Q: The target is a Reverse transcriptase Ty1/copia-type domain-containing protein from Pentapetalae.

Target sequence: MKDLGKLKYFLGLEIARGPEGIYVSQRKYALDIIVEAGLLNAKPCSVPTELNHKLALASALPHTNPQQYRRLIGRHIYLTFTRLELSYNVHILSQFMQNPLEEHWLAGLRVVKYLKGCPGQGIMLRSDCDMKLTAL

Starting binder: MTIEERIAARFLAMSPKERGTFQSEMMKEYSRLEKAGDDKGAIKTLQQDMKIILKIKDSISPEEQKLWGEKVEAEAERENQ

In silico complex, binder last:
């Protein structure tokens, strides 16, 4: 297999060949999300959090900028290609894109704080898994 | 098989370079709808794309997901030096 050491970014995808397979990550894309959310200086979270549906009724207020919410969640959706651990949280948040509540917006920002702790995390595609799928 | 299942299976058969192109094309479609002000189309596209990604996730073993968790922990420990 040819060395692909000059693989370019395609809208935030970084691809590199390693000894165990091919590494795929979206570090630049994750950093762009963090910058866009205004959270470069915020404290990171170590775990993506569950929605807190037991907050006071004031937290059930509509978010004043639904388009802002949609853009944030849309960016998170395409990040889950390499951040599979986020899939269920992002899926839940995607259900509120028409009429988000403030608590949904805050939950989206908590996912961003989680990204701050591990912006370079991605996936490794092992060569033997690819060969097994091809043989089928 | 649903259309989402067929697309996910095709994605999993792709090379990493082909996967990057596929993701880029999904993002271009969303961006086009958003710029056109088609909020309903943009939401529908995002929700359909999320279904495809969930099917991809269901096809990746828990061992592969655990491996990424270990890399996250190792990187966090290096940053705390």
């Amino acid at each position: 297999m040819k060395d692909l050491g000059k693989l370019k970014y395609f809208l935030g995808l970084e691809i590199a060949r390693g000894p165990e397979g091919i590494y795929v990550s979206q570090r630049k894309y994750a950093l762009d999300i963090i910058v866009e959310a205004g959270l470069l200086n915020a404290k990171p979270c170590s775990v993506p959090t569950e929605l807190n549906h037991k907050l006071a009724l004031a937290s059930a207020l509509p978010h004043t900028n639904p388009q802002q919410y949609r853009r944030l969640i849309g960016r998170h959706i395409y990040l889950t290609f390499t951040r599979l651990e986020l899939s269920y949280n992002v899926h839940i948040l995607s259900q509120f894109m028409q009429n988000p509540l403030e608590e949904h917006w805050l939950a989206g920002l908590r996912v961003v704080k989680y990204l701050k702790g591990c912006p370079g995390q991605g996936i490794m595609l092992r060569s033997d898994c690819d060969m097994k799928l091809t043989a089928l | 098989m649903t259309i989402e299942e067929r697309i996910a299976a095709r994605f999993l058969a792709m090379s990493p370079k082909e996967r990057g192109t596929f993701q880029s094309e999904m993002m271009k479609e969303y961006s086009r709808l958003e710029k056109a002000g088609d909020d309903k189309g943009a939401i529908k596209t995002l929700q359909q794309d999320m279904k495809i990604i969930l099917k991809i996730k269901d096809s990746i073993s828990p061992e592969e997901q655990k491996l990424w968790g270990e890399k996250v922990e190792a990187e966090a420990e290096r940053e705390n030096q």

A: All structures and effects on binding here are computed predictions, not measurements.

Q: What does the binder mutation Q65K do in the first trial?

A: It is predicted to be tolerated, with no real change. Q65, in helix 4, only grazes target L84, and lysine finds no lasting partner. The pose shifts, but the starting design remains the baseline.

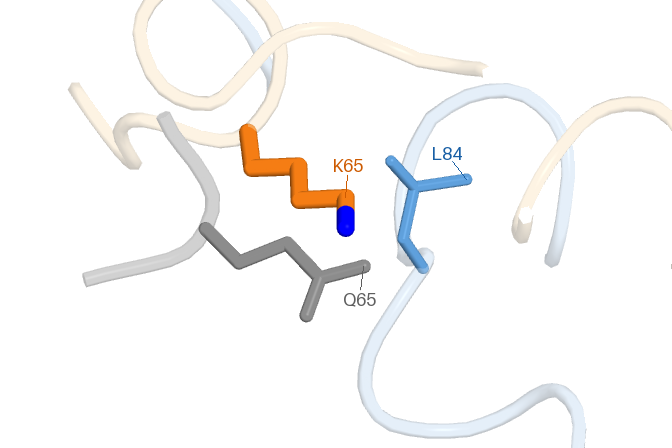
Q65K near target L84, with the old side chain gray, the new one orange and target residues blue. Only one of the repeated predictions is pictured each time, with dashes for its possible hydrogen bonds; the text goes by what most predictions agree on, which may be fewer bonds.

Q: What about F11L/P16K/D49E?

A: The modelled interface deteriorates, and no reliable pose emerges. In the baseline, F11 rests on target F81, D49 hydrogen-bonds to target Y78, and P16 sits against target I22, V24 and L125. Lysine may suit that greasy patch poorly, but no mutation is isolated.

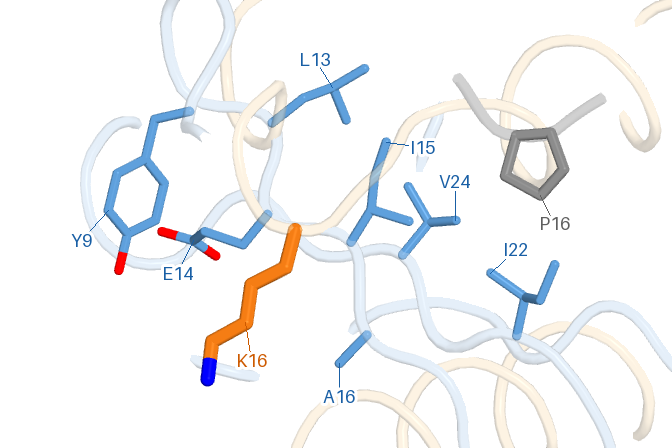
P16K laid onto the earlier pose, near target I15, I22 and V24.

Q: And I43E?

A: It is predicted to destabilize the complex, leaving the pose uncertain. I43, in helix 3, lies against target R70, M97 and Q98. Glutamate might seem a partner for the arginine, but the site appears to need nonpolar packing.

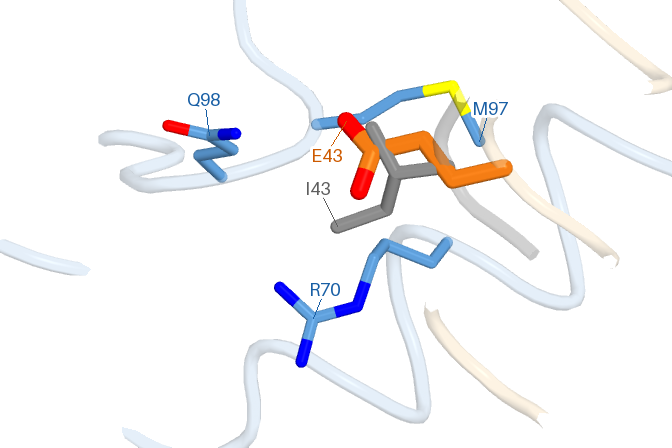
I43E with target R70, M97 and Q98.

Q: How does F11Y fare?

A: It is expected to be a much stronger binder and becomes the baseline. Either ring at this helix 1 position meets target F81. Elsewhere, Q47 gains target M97 and W68 loses target I123. The added hydroxyl has no evident partner, so the contacts leave this large gain unexplained.

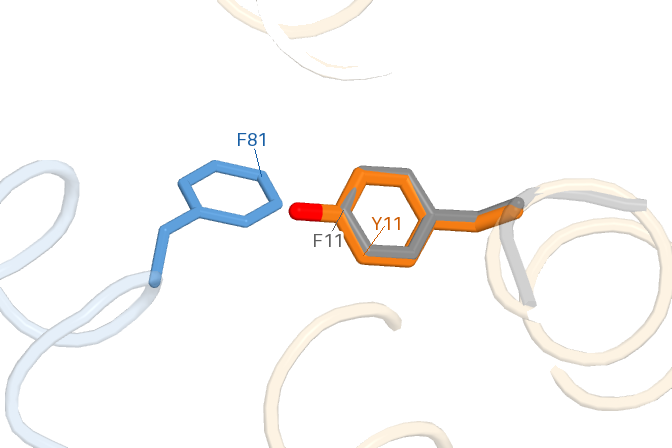
F11Y beside target F81.

Q: What happens with P16L/I43Q/I53E?

A: The set is predicted to be severely damaging and yields no dependable pose. Baseline I53 nestles against target I77, T80 and F81, where burying a charge could be costly. However, position 43 also turns polar and helix 2 loses a proline, so the cause is unresolved.

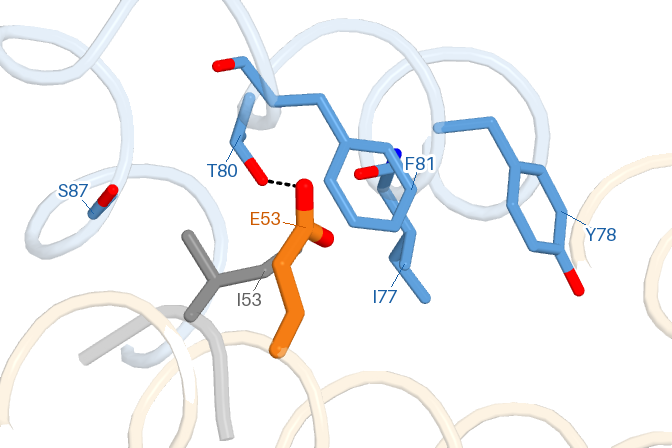
I53E with target I77, T80 and F81.

Q: What does M26N do?

A: The modelled interface is about as good as before, so the baseline stands. M26, in helix 2, touches target F81. In a shifted pose, asparagine instead lies against target Y78, with a backbone hydrogen bond to it. The exchange may simply balance out.

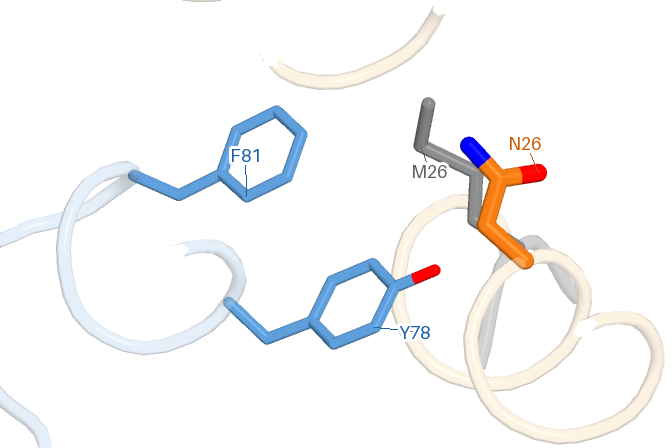
M26N with target Y78 and F81.

Q: And F22I/I43L/L46V?

A: This variant is expected to be a weaker binder. Position 22 has no stable contact either way. L43 keeps target M97 but loses R70 and Q98, while V46 keeps target I77 and M97 but loses G74 and Y78. Thinner packing along helix 3 may contribute.

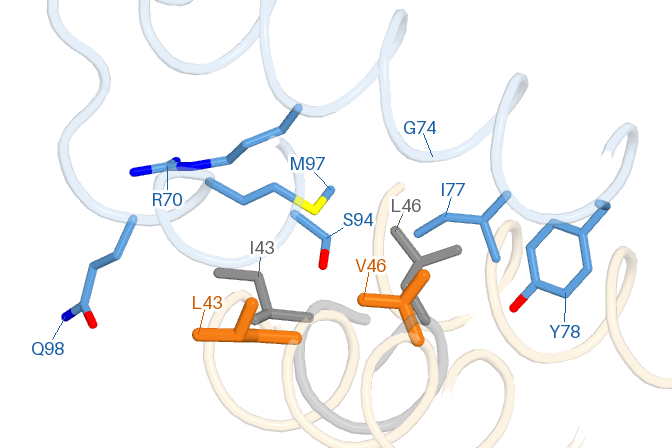
L46V/I43L with target R70, G74, I77, Y78 and M97.

Q: What about W68E?

A: It is predicted to be tolerated, without enough change to replace the baseline. Tryptophan leans on target L125, whereas glutamate just brushes target M124. That aromatic contact seems dispensable in this pose.

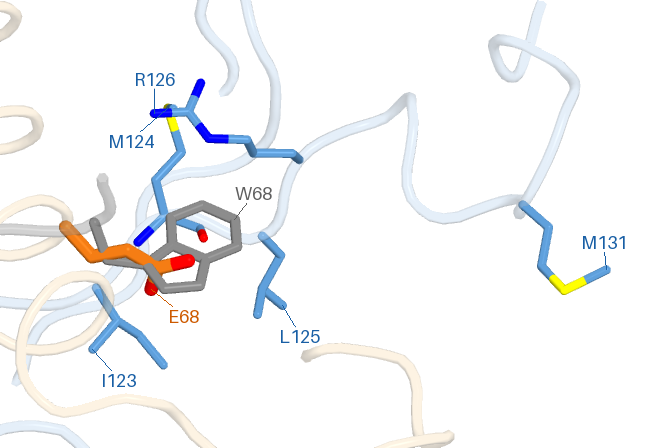
W68E near target M124 and L125.

Q: How does Y11F/K17E/M27A turn out?

A: The modelled interface deteriorates sharply. The pose moves, position 17 trades packing on target F10 for a salt bridge with target R17, and A27 keeps target Y78 but loses Y29. Undoing F11Y, so helpful on its own, could explain much of the drop.

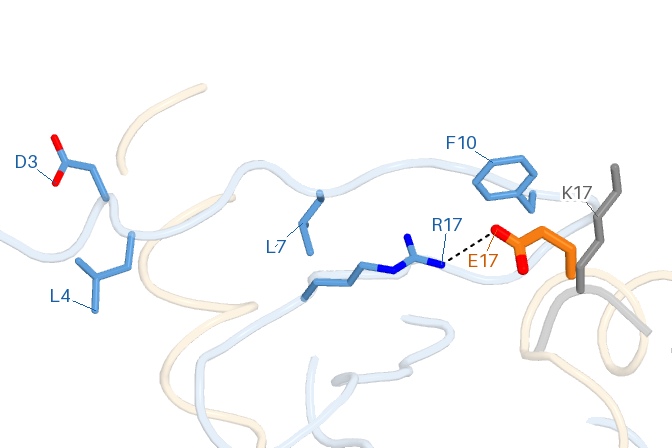
K17E with target F10 and R17.

Q: What follows from D39Q/Q47L/V72Y?

A: It is predicted to destabilize the complex greatly, with no trustworthy pose. Neutral Q39 cannot reproduce the salt bridge from D39 to target R70, and leucine cannot make the side-chain hydrogen bond from Q47 to the backbone of target S94. V72 has no regular contact to lose. The three effects cannot be separated.

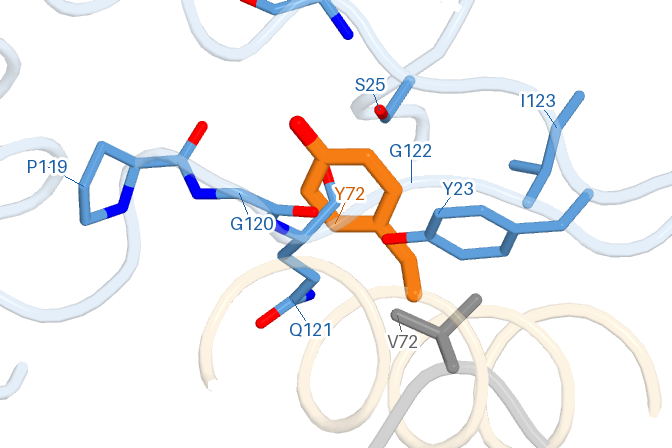
V72Y laid onto the earlier pose, near target Y23, G120 and Q121.

Q: And E34Y/K57L/L67K?

A: A much weaker binder is expected, and its placement is unclear. Tyrosine removes the charge that pairs E34 with target R71, a plausible cost. Baseline K57 lies along target L84 and S87, while L67 has no consistent partner.

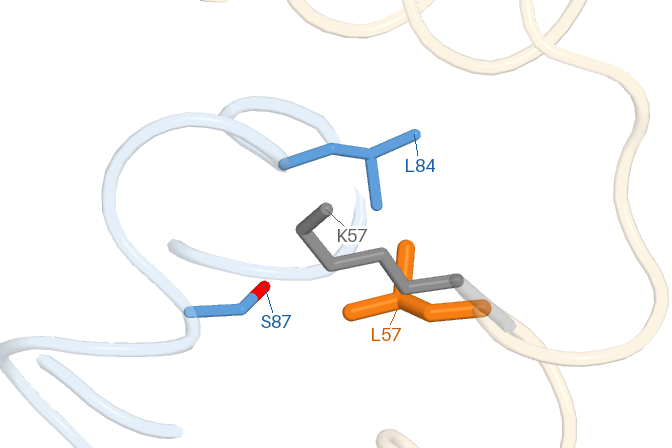
K57L laid onto the earlier pose, beside target L84 and S87.

Q: What about S24T/E34R/K57R?

A: These mutations are predicted to be highly damaging, again without a settled pose. Baseline S24 touches target L11. S24T and K57R are conservative, whereas E34R puts a positive charge where the partner of target R71 belongs. Repulsion is a reasonable but unproven explanation.

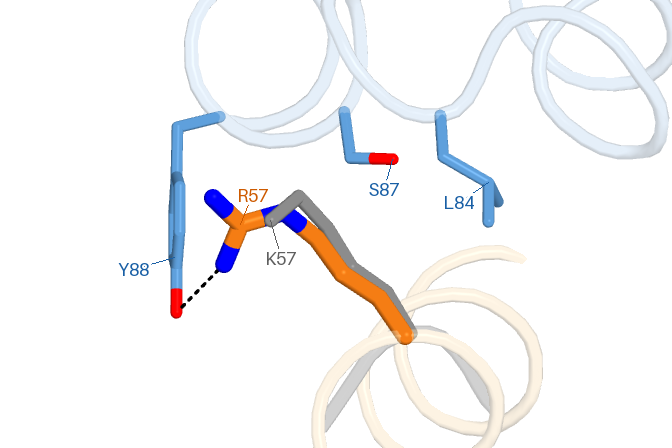
K57R with target L84, S87 and Y88.

Q: What does M27Q/L46A/V72F do?

A: The modelled interface improves, and all three mutations enter the baseline. In a shifted pose, Q27 hydrogen-bonds to target Y29 and still touches Y78. F72 reaches target L7 and Y23, giving helix 4 nonpolar packing that valine lacks. A46 retains only target M97, so gains elsewhere may outweigh a loss there.

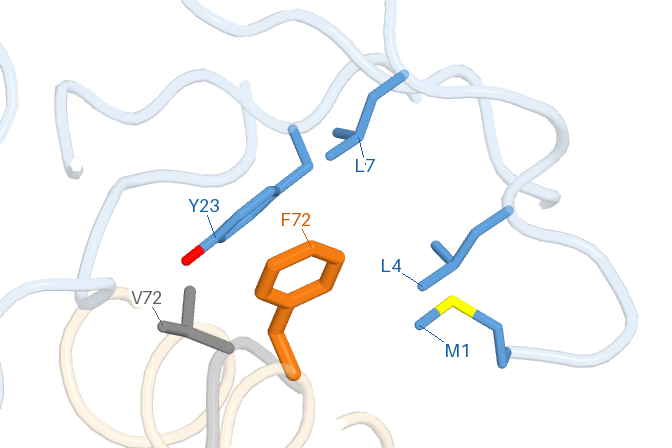
V72F with target L7 and Y23, the old binder laid onto the new pose.

Q: And M26R/A46L/I53V?

A: This set is predicted to stabilize the complex and is carried forward. Restored L46 regains target G74, I77 and Y78. R26 leaves target F81 for Y78, with a backbone hydrogen bond, and the smaller V53 keeps target T80 and F81 but loses I77. As the pose shifts, P16 gains target I15, V24 and L125, while Q27 loses its bond to target Y29. Refilling position 46 may help, though no mutation is tested alone.

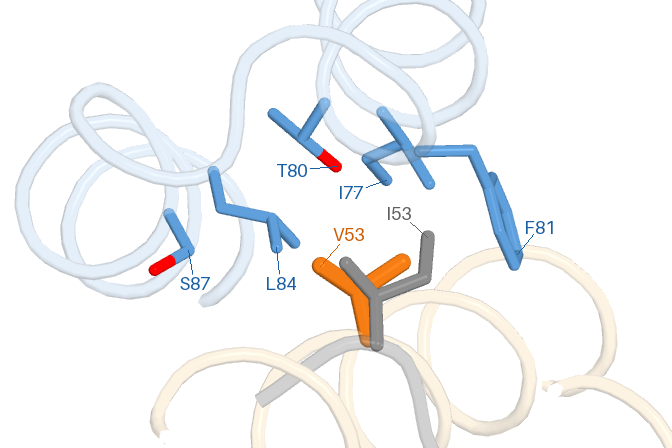
I53V with target I77, T80 and F81.

Q: How does M50F/I52L/E73V fare?

A: It is predicted to be very damaging. F50 keeps target I77, V90 and H91 but loses S87, and position 52 loses a faint touch on target F81. V73 gives up a salt bridge to target R27 and a hydrogen bond to the G120 backbone. The pose changes, with V73 meeting target I15 and I22 and P16 losing both, which suggests a disrupted arrangement.

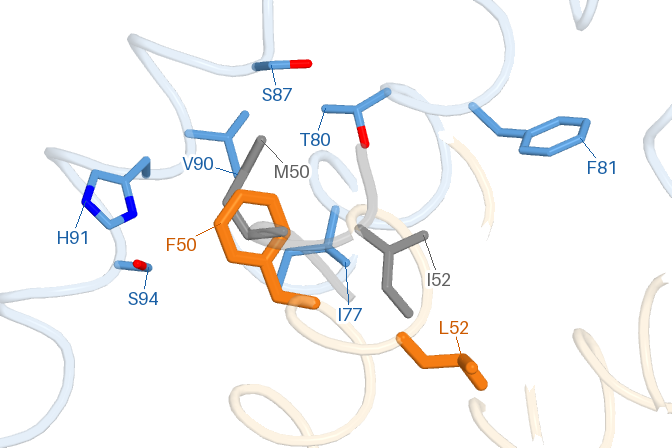
M50F/I52L with target I77, F81, S87, V90 and H91.

Q: What about G20M/Q23V/L46F?

A: The modelled interface deteriorates greatly, despite broader packing. M20 reaches target F10, L13, I15 and V24, while F46 adds target I73, V90 and S94 but loses Y78. V23 forfeits a hydrogen bond to target Q26, and P16 loses target I15 and V24. The bulkier side chains may displace better-fitting neighbours.

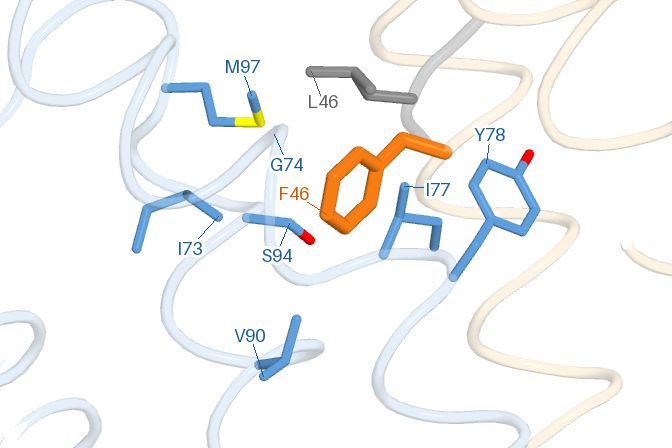
L46F with target I73, G74, I77, V90, S94 and M97.

Q: Which design is best overall?

A: The one carrying F11Y/M26R/M27Q/I53V/V72F. It has a confidently modelled interface and is expected to be a much stronger binder than the start.

Final sequence: MTIEERIAARYLAMSPKERGTFQSERQKEYSRLEKAGDDKGAIKTLQQDMKIVLKIKDSISPEEQKLWGEKFEAEAERENQ

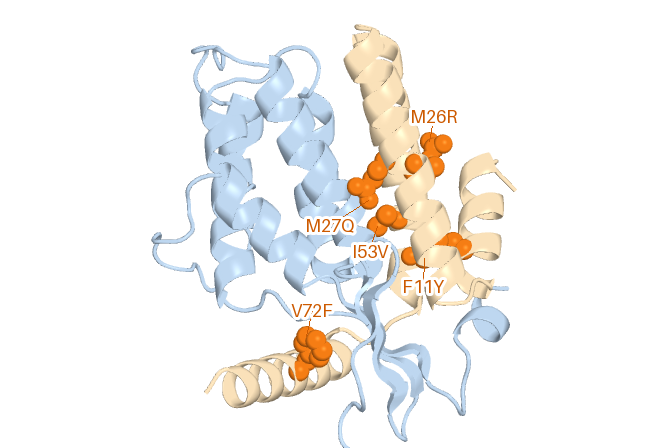
The final complex, with the target pale blue, the binder pale orange and side chains that differ from the start as orange spheres.

Q: What does this target want from a binder?

A: The predictions favor nonpolar packing on the target's helical surface around I77, Y78, F81 and M97, supplied by binder I43, L46, M50 and V53. Tyrosine at binder position 11 and isoleucine rather than glutamate at 43 have the clearest support, because single mutations test them. Binder P16 covers the target's hydrophobic strand residues, and F72 adds a ring against target L7 and Y23.

Around this packing, the predictions favor acidic binder residues, with E34, D39 and E73 pairing with target R71, R70 and R27, plus hydrogen bonds from binder D49 to target Y78 and binder Q23 to target Q26. Binder positions 26, 65 and 68 appear more permissive. Variants that remove those acids, put charge at 16 or 53, or add bulk at 20, 46 or 50 fare poorly, although that evidence comes from combined mutations.